The target was phasin from Aurantimonadaceae.

Target sequence: MAEARNDPFAMPNSQSILGMDPSQLNETFRSMTQKSMEQSKEAYGRMKAAADEATKALESTMENVHQGSLQLSKKAIDAMRTNAELGFAHLDSMMSAKSFAEVIEMQTAYVRKQVEMATDQAKDMQALSQSVAKDMMQPGREAFQKATKGA

Starting minibinder: SSDDDLEKLLQKILTMNQAAFQANAAKLLSAASGGDSEEVEEEMSDALSDYEDEEESLEEMREEES

Here is the predicted structure of the unmutated complex.
Amino acid sequence: MAEARNDPFAMPNSQSILGMDPSQLNETFRSMTQKSMEQSKEAYGRMKAAADEATKALESTMENVHQGSLQLSKKAIDAMRTNAELGFAHLDSMMSAKSFAEVIEMQTAYVRKQVEMATDQAKDMQALSQSVAKDMMQPGREAFQKATKGA
Amino acid sequence: SSDDDLEKLLQKILTMNQAAFQANAAKLLSAASGGDSEEVEEEMSDALSDYEDEEESLEEMREEES
């Protein structure tokens, strides 16, 4: 338990407990599926908790940190929190699945949603990073460009 | 193709989702820590390609099971 706290993406090795009677294999698959979902929920939960704690830490040190770096860090942490919450919602939906075809359809829809989310998050990070770099480095960049322009 | 296939499918799904989640988190943190606009664009392109590869893999498994 405590060792897993430092590695939110680690999966337990308890999946090897499938030593039951072959005639109970269907029930073993259901137990294994639920255990796998619980492990994924723990990983997403640890990530969300880490994002919440990181947000608090950034707020605590804001007075001494450049505003641009704080905005970038906060947006990245908010995106990670959103991704974890969507992961929880997806796991919840898959626990309601009743067939192999349903699992594939749900996973395909989730992957498409994640591609759209990742694209939007990257565009938001790109726009903010560009704005921050421009505001932070514009005087120094102009001075540097002026100095090197004669060469 | 019933019990073993379902277990393999679920294991693949959870592994892909965890890997994609970790990769996206790392790209977001990299962009926040010191990336410029060009680095963010590269990470966006990589993330999109990774998700498209996973979508194709899922479609292939779907066709094999049909």

All structures and outcomes here were computed predictions, and none was checked by experiment.

Round 1 made N17Y+V40L+E41S in the starting binder, which had no reliably modelled pose and so no contacts to assign. The variant ranked worse. It could not be placed on the target either, leaving the loss unexplained.

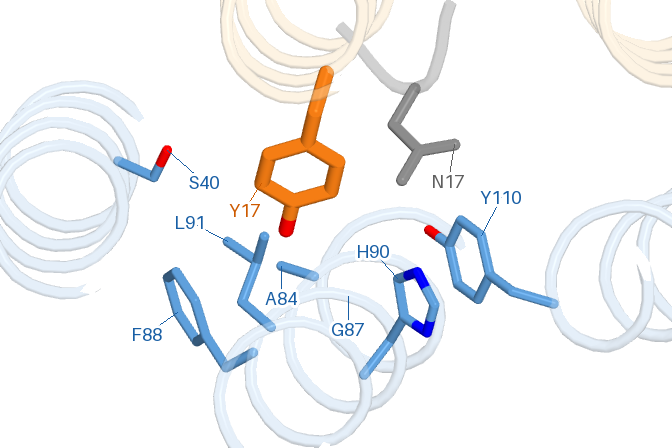
N17Y near target S40, H90, L91 and Y110, with the old side chain gray, the new one orange and target residues blue. Dashes in these pictures mark polar contacts in a single prediction; the text counts only contacts that most of the models share.

Round 2 tried D3L+I13Y+L48T, in the binder's N-terminal loop, first helix and second helix respectively. Predicted affinity fell. The pose remained uncertain, so no contact could account for it.

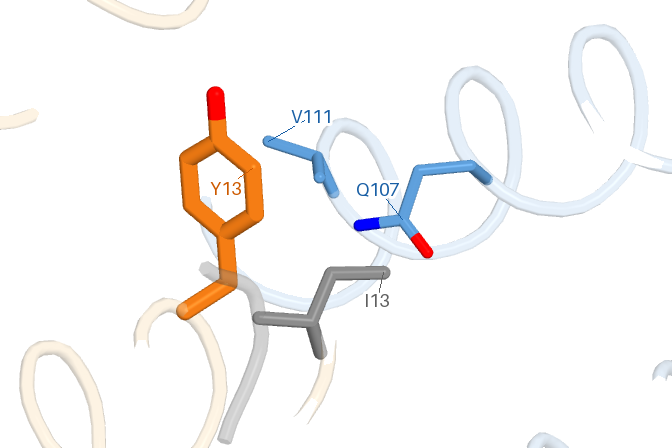
I13Y near target Q107 and V111, with the old binder laid onto the new pose.

Round 3 put D3A+E7R+L14V into the N-terminal loop and first helix. The ranking hardly moved. With no dependable pose emerging, the starting design stayed the current lead.

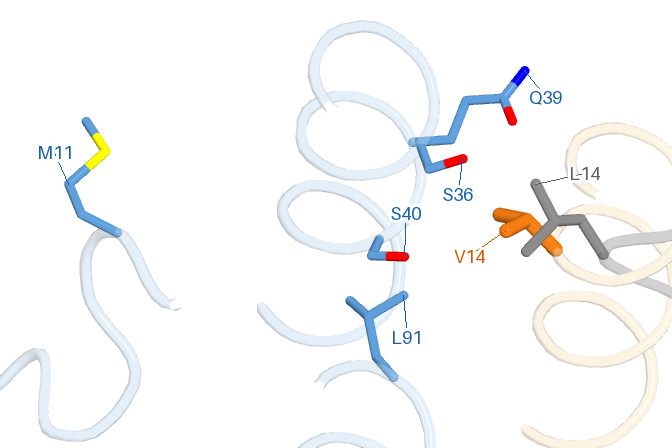
L14V with target S36, Q39, S40 and L91.

Round 4 combined A25V+Y51V+E55D, spanning both binder helices. The result was a predicted loss. Valine generally suits helices poorly, which may have mattered, but there was no settled interface to inspect.

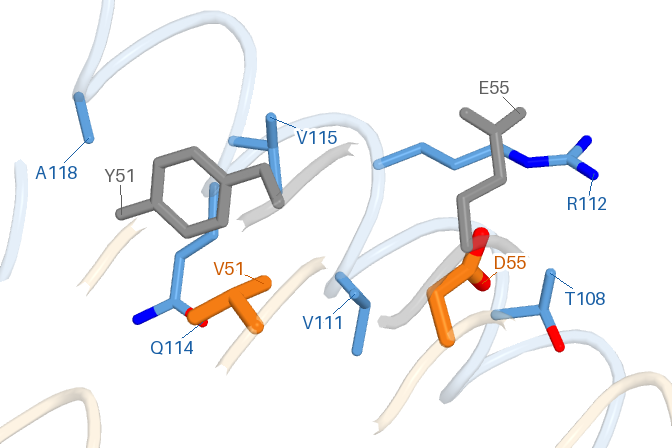
Y51V and E55D beside target V111, R112, Q114 and V115.

Round 5 introduced D4S+S37T+E65Y, at the binder's two ends and in its second helix. It ranked better and became the current lead, now with a defined pose. Y65 lay against target F100 and T37 against target Q130, while S4 had no lasting partner. An aromatic ring in place of a charge plausibly anchored the tail on a hydrophobic patch, though no substitution was tested alone.

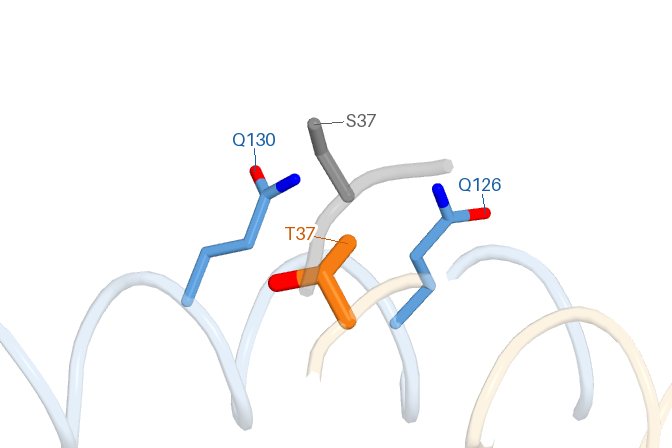
S37T beside target Q126 and Q130.

Round 6 made Q22K+E54G+E55K. In the current lead, Q22 hydrogen-bonded to target Q39 and E54 to target Q107, E55 formed a salt bridge with target R112, and both glutamates touched target V111. The set was predicted to diminish binding. The pose became uncertain again, perhaps because lysine faced a like charge in target R112 while glycine removed a side chain and loosened the helix.

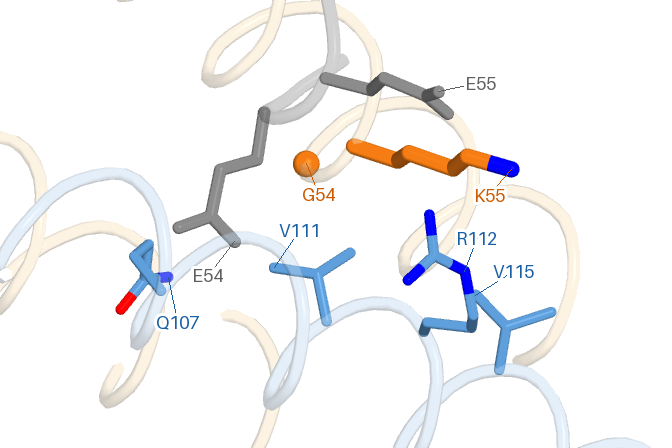
E55K and E54G with target Q107, V111, R112 and V115.

Round 7 tested D5F+L28D+E41N. Binder D5 had no regular partner, L28 rested on target A79 and M80, and E41 met target Q126. Predicted affinity fell sharply, and no reliable pose remained. Putting aspartate's charge against a nonpolar surface was a likely cost, although the other substitutions may have contributed.

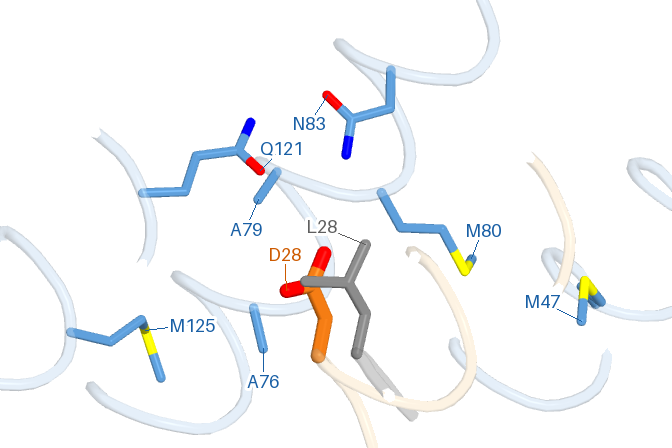
L28D among target M47, A76, A79, M80 and M125.

Round 8 brought D3G+D5T+T37P. Binder D3 had touched target G19, T37 had touched target Q130, and D5 had been free. This was a predicted gain, and all three were carried forward. P37 kept the contact with target Q130, G3 and T5 held none, and binder L10 left target V103. These contacts did not explain the gain, though proline is often tolerated near the start of a helix.

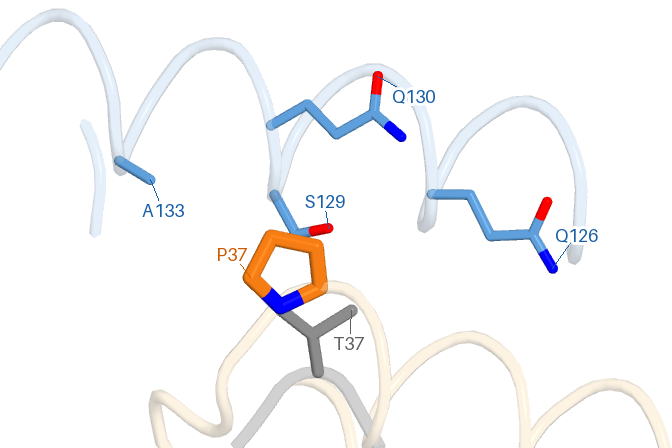
T37P with target Q126, S129, Q130 and A133.

Round 9 tried V40L+E41Q+E54Q. Binder V40 sat against target M125, Q126 and S129, E41 touched target Q126, and E54 reached target V111 and hydrogen-bonded to Q107. The variant ranked far worse. L40 met target L72 instead, and the glutamines kept their packing without the hydrogen bond, while binder R62 gained a salt bridge to target E105. Leucine may have been too long for valine's site, with the missing bond adding to the cost.

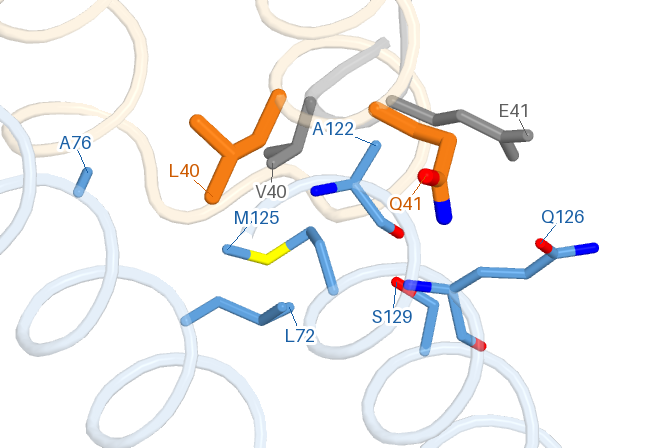
V40L and E41Q near target L72, M125, Q126 and S129, with the old binder laid onto the new pose.

Round 10 made L9V+A25Y+L29Y. Binder L9 lay on target F100 and I104, A25 on target M47, and L29 on target M80. A large predicted loss followed, and the binder could no longer be placed with confidence. Two bulky rings probably crowded the target's methionines, and the shorter valine may have weakened packing near the binder's N-terminus.

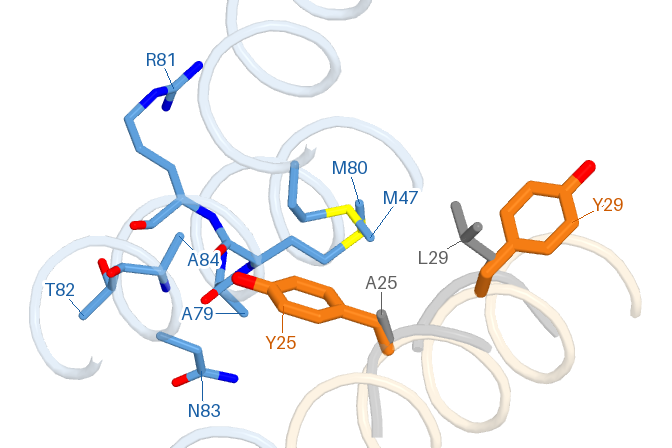
A25Y and L29Y near target M47, M80 and A84, with the variant laid onto the earlier pose.

Round 11 tested L6Q+Q18Y+Y51F. Binder L6 touched target F100, while Q18 and Y51 hydrogen-bonded to target S40 and Q114 respectively. Predicted affinity was essentially unchanged, and the current lead was kept. Q6 still reached target F100, Y18 lay on target A43 and Y44, and F51 on target Q114 and A118. New packing may have offset the lost hydrogen bonds, or those bonds were worth little.

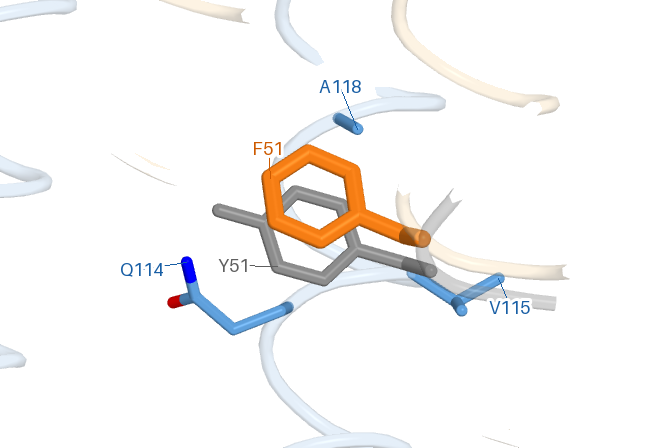
Y51F beside target Q114, V115 and A118.

Round 12 combined F21V+A32V+R62K. Binder F21 spanned target Y44, M47, N83 and A84, with A32 on target L72 and R62 on target I104. The set was predicted to diminish binding greatly. V21 retained only target Y44 and M47, V32 moved to target S73, and K62 stayed on target I104. Valine seemed too small to bridge two stretches of the target as the ring had, though its effect was not isolated.

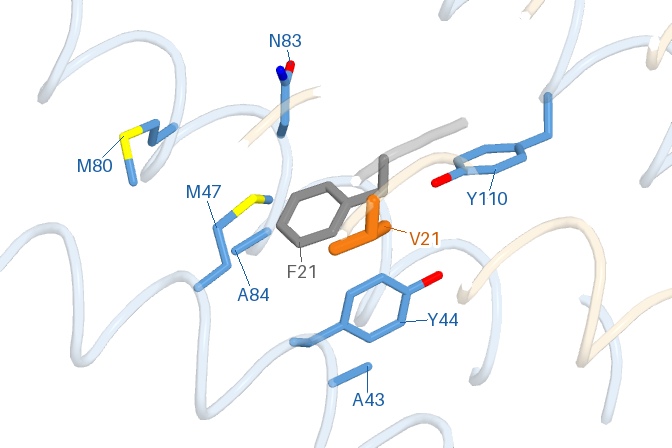
F21V among target Y44, M47, N83 and A84.

Round 13 introduced L28Y+V40A+E55N. Binder L28 touched target A79, V40 touched target M125, Q126 and S129, and E55 touched target V111. It ranked worse. Y28 spread over target A76, A79, M80 and M125 and hydrogen-bonded to Q121, and N55 bonded to the backbone of target T108. However, the pose shifted, A40 held no contact, and binder P37 and M44 left target Q130 and A122. The new contacts apparently did not repay the unseating of that part of the second helix.

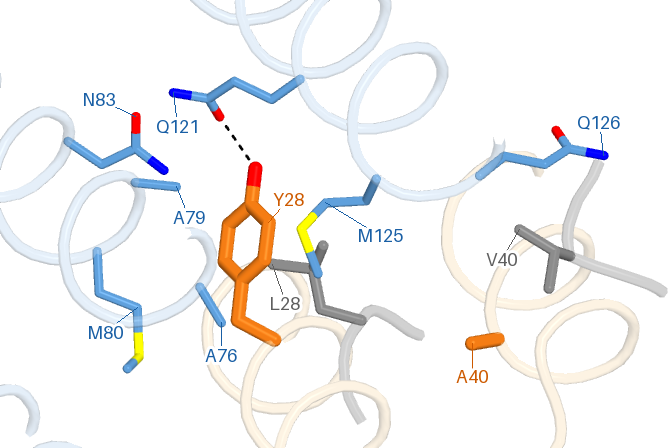
L28Y and V40A with target A79, M80, Q121 and M125.

Round 14 made E41D+M44K+E54D. Binder E41 met target Q126, M44 lay across target Q121, A122 and M125, and E54 engaged target Q107 and V111. Predicted affinity fell. None of the new residues kept a stable contact, and binder E7 lost target M32 while F21 lost target Y44 and M47. The aspartates were probably too short, and lysine's charge ill suited to a largely nonpolar site.

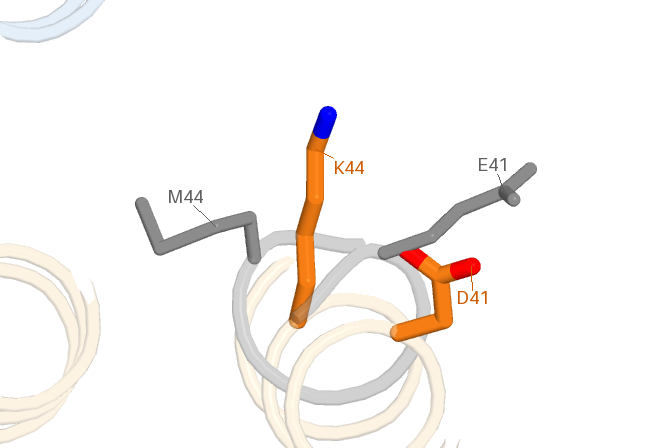
M44K and E41D, with the old binder laid onto the new pose and no target residue near enough to draw.

Round 15 tried L6P+Q11K+L58T. Binder L6 rested on target F100, Q11 only grazed target S36, and L58 lay on target Q107, T108 and V111. Predicted affinity rose steeply, making this the current lead. P6 settled on target L18 and M20, K11 lay along target M32, and T58 kept leucine's partners. Binder L14, E55 and M61 picked up target M32, V115 and I104 respectively, while Y51 lost its hydrogen bond to target Q114. Broader hydrophobic packing was the likely benefit, with the credit belonging to the set.

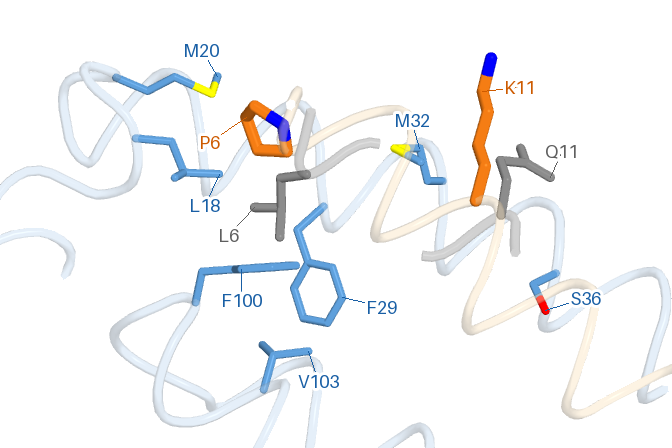
L6P and Q11K with target L18, M20, M32 and F100.

Round 16 tested M44F+M61I+S66N. Binder M44 sat on target A122 and M125, M61 sat on target I104, and S66 had no steady partner. The variant ranked far worse. F44 kept the same neighbours, I61 only brushed target I104, and N66 stayed free. Binder Q18 gained a hydrogen bond to target S40, but P37 and Y65 lost target Q130 and I104. Stiffer side chains may have fitted less well than the flexible methionines, loosening both ends of the second helix.

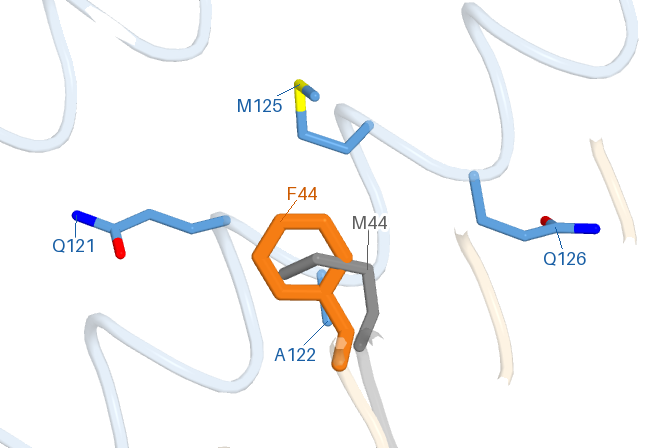
M44F beside target Q121, A122, M125 and Q126.

Round 17 made S2N+N17D+Y51L. Binder S2 was free, N17 hydrogen-bonded to target Q107 and touched Y110, and Y51 covered target Q114, V115 and A118. The predicted loss was large, and no trustworthy pose remained. Aspartate would replace a hydrogen-bond donor with a charge, and leucine would lack the ring's broad face, so either could have been responsible.

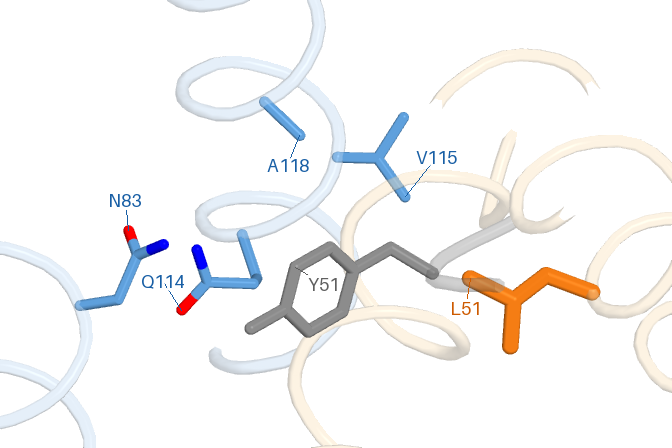
Y51L near target Q114, V115 and A118, with the variant laid onto the earlier pose.

The best design overall came from round 15 and ranked far better than the start, with a confidently predicted interface. It carried D3G+D4S+D5T+L6P+Q11K+S37P+L58T+E65Y.

Final sequence: SSGSTPEKLLKKILTMNQAAFQANAAKLLSAASGGDPEEVEEEMSDALSDYEDEEESTEEMREEYS

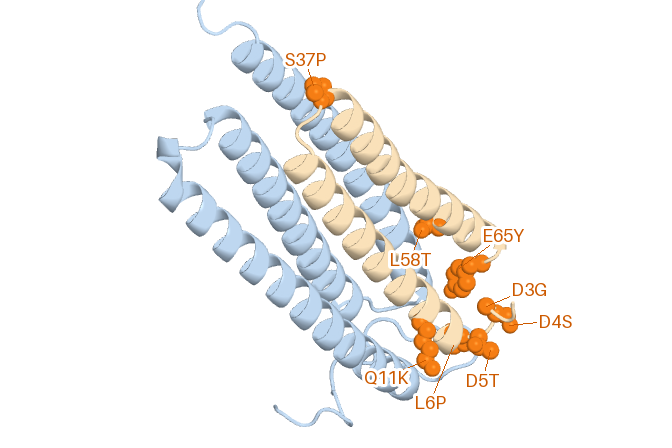
The final complex, with the target pale blue, the binder pale orange and side chains that differ from the start as orange spheres.

The predictions favored two binder helices laying mostly nonpolar surface along the target, with both ends of the chain engaged. Because substitutions came in groups, the preferences at single positions are inferences. On the first helix, the favored arrangement put P6 against target L18 and M20, and L10, K11 and L14 around target M32. It also kept a neutral N17 bonding to target Q107, an aromatic F21 by target N83 and A84, and a small A25 with leucines at 28 and 29 around target M80.

On the second helix, the predictions favored P37 by target Q130, a medium-sized V40 and a flexible M44 on target M125, and an aromatic ring at 51 over target Q114 and A118, where the hydroxyl appeared dispensable. Every set that replaced binder E41, E54 or E55 ranked worse, suggesting that long acidic side chains suited those positions. Binder M61 and Y65 covered the hydrophobic patch formed by target F100 and I104.

The changes to avoid, by these predictions, were new charges at binder positions 17, 28 and 44, extra bulk at 25, 28, 29, 40 and 44, and shrinking the side chains at 21, 40 and 51. An added hydrogen bond or salt bridge did not rescue any variant that gave up packing elsewhere.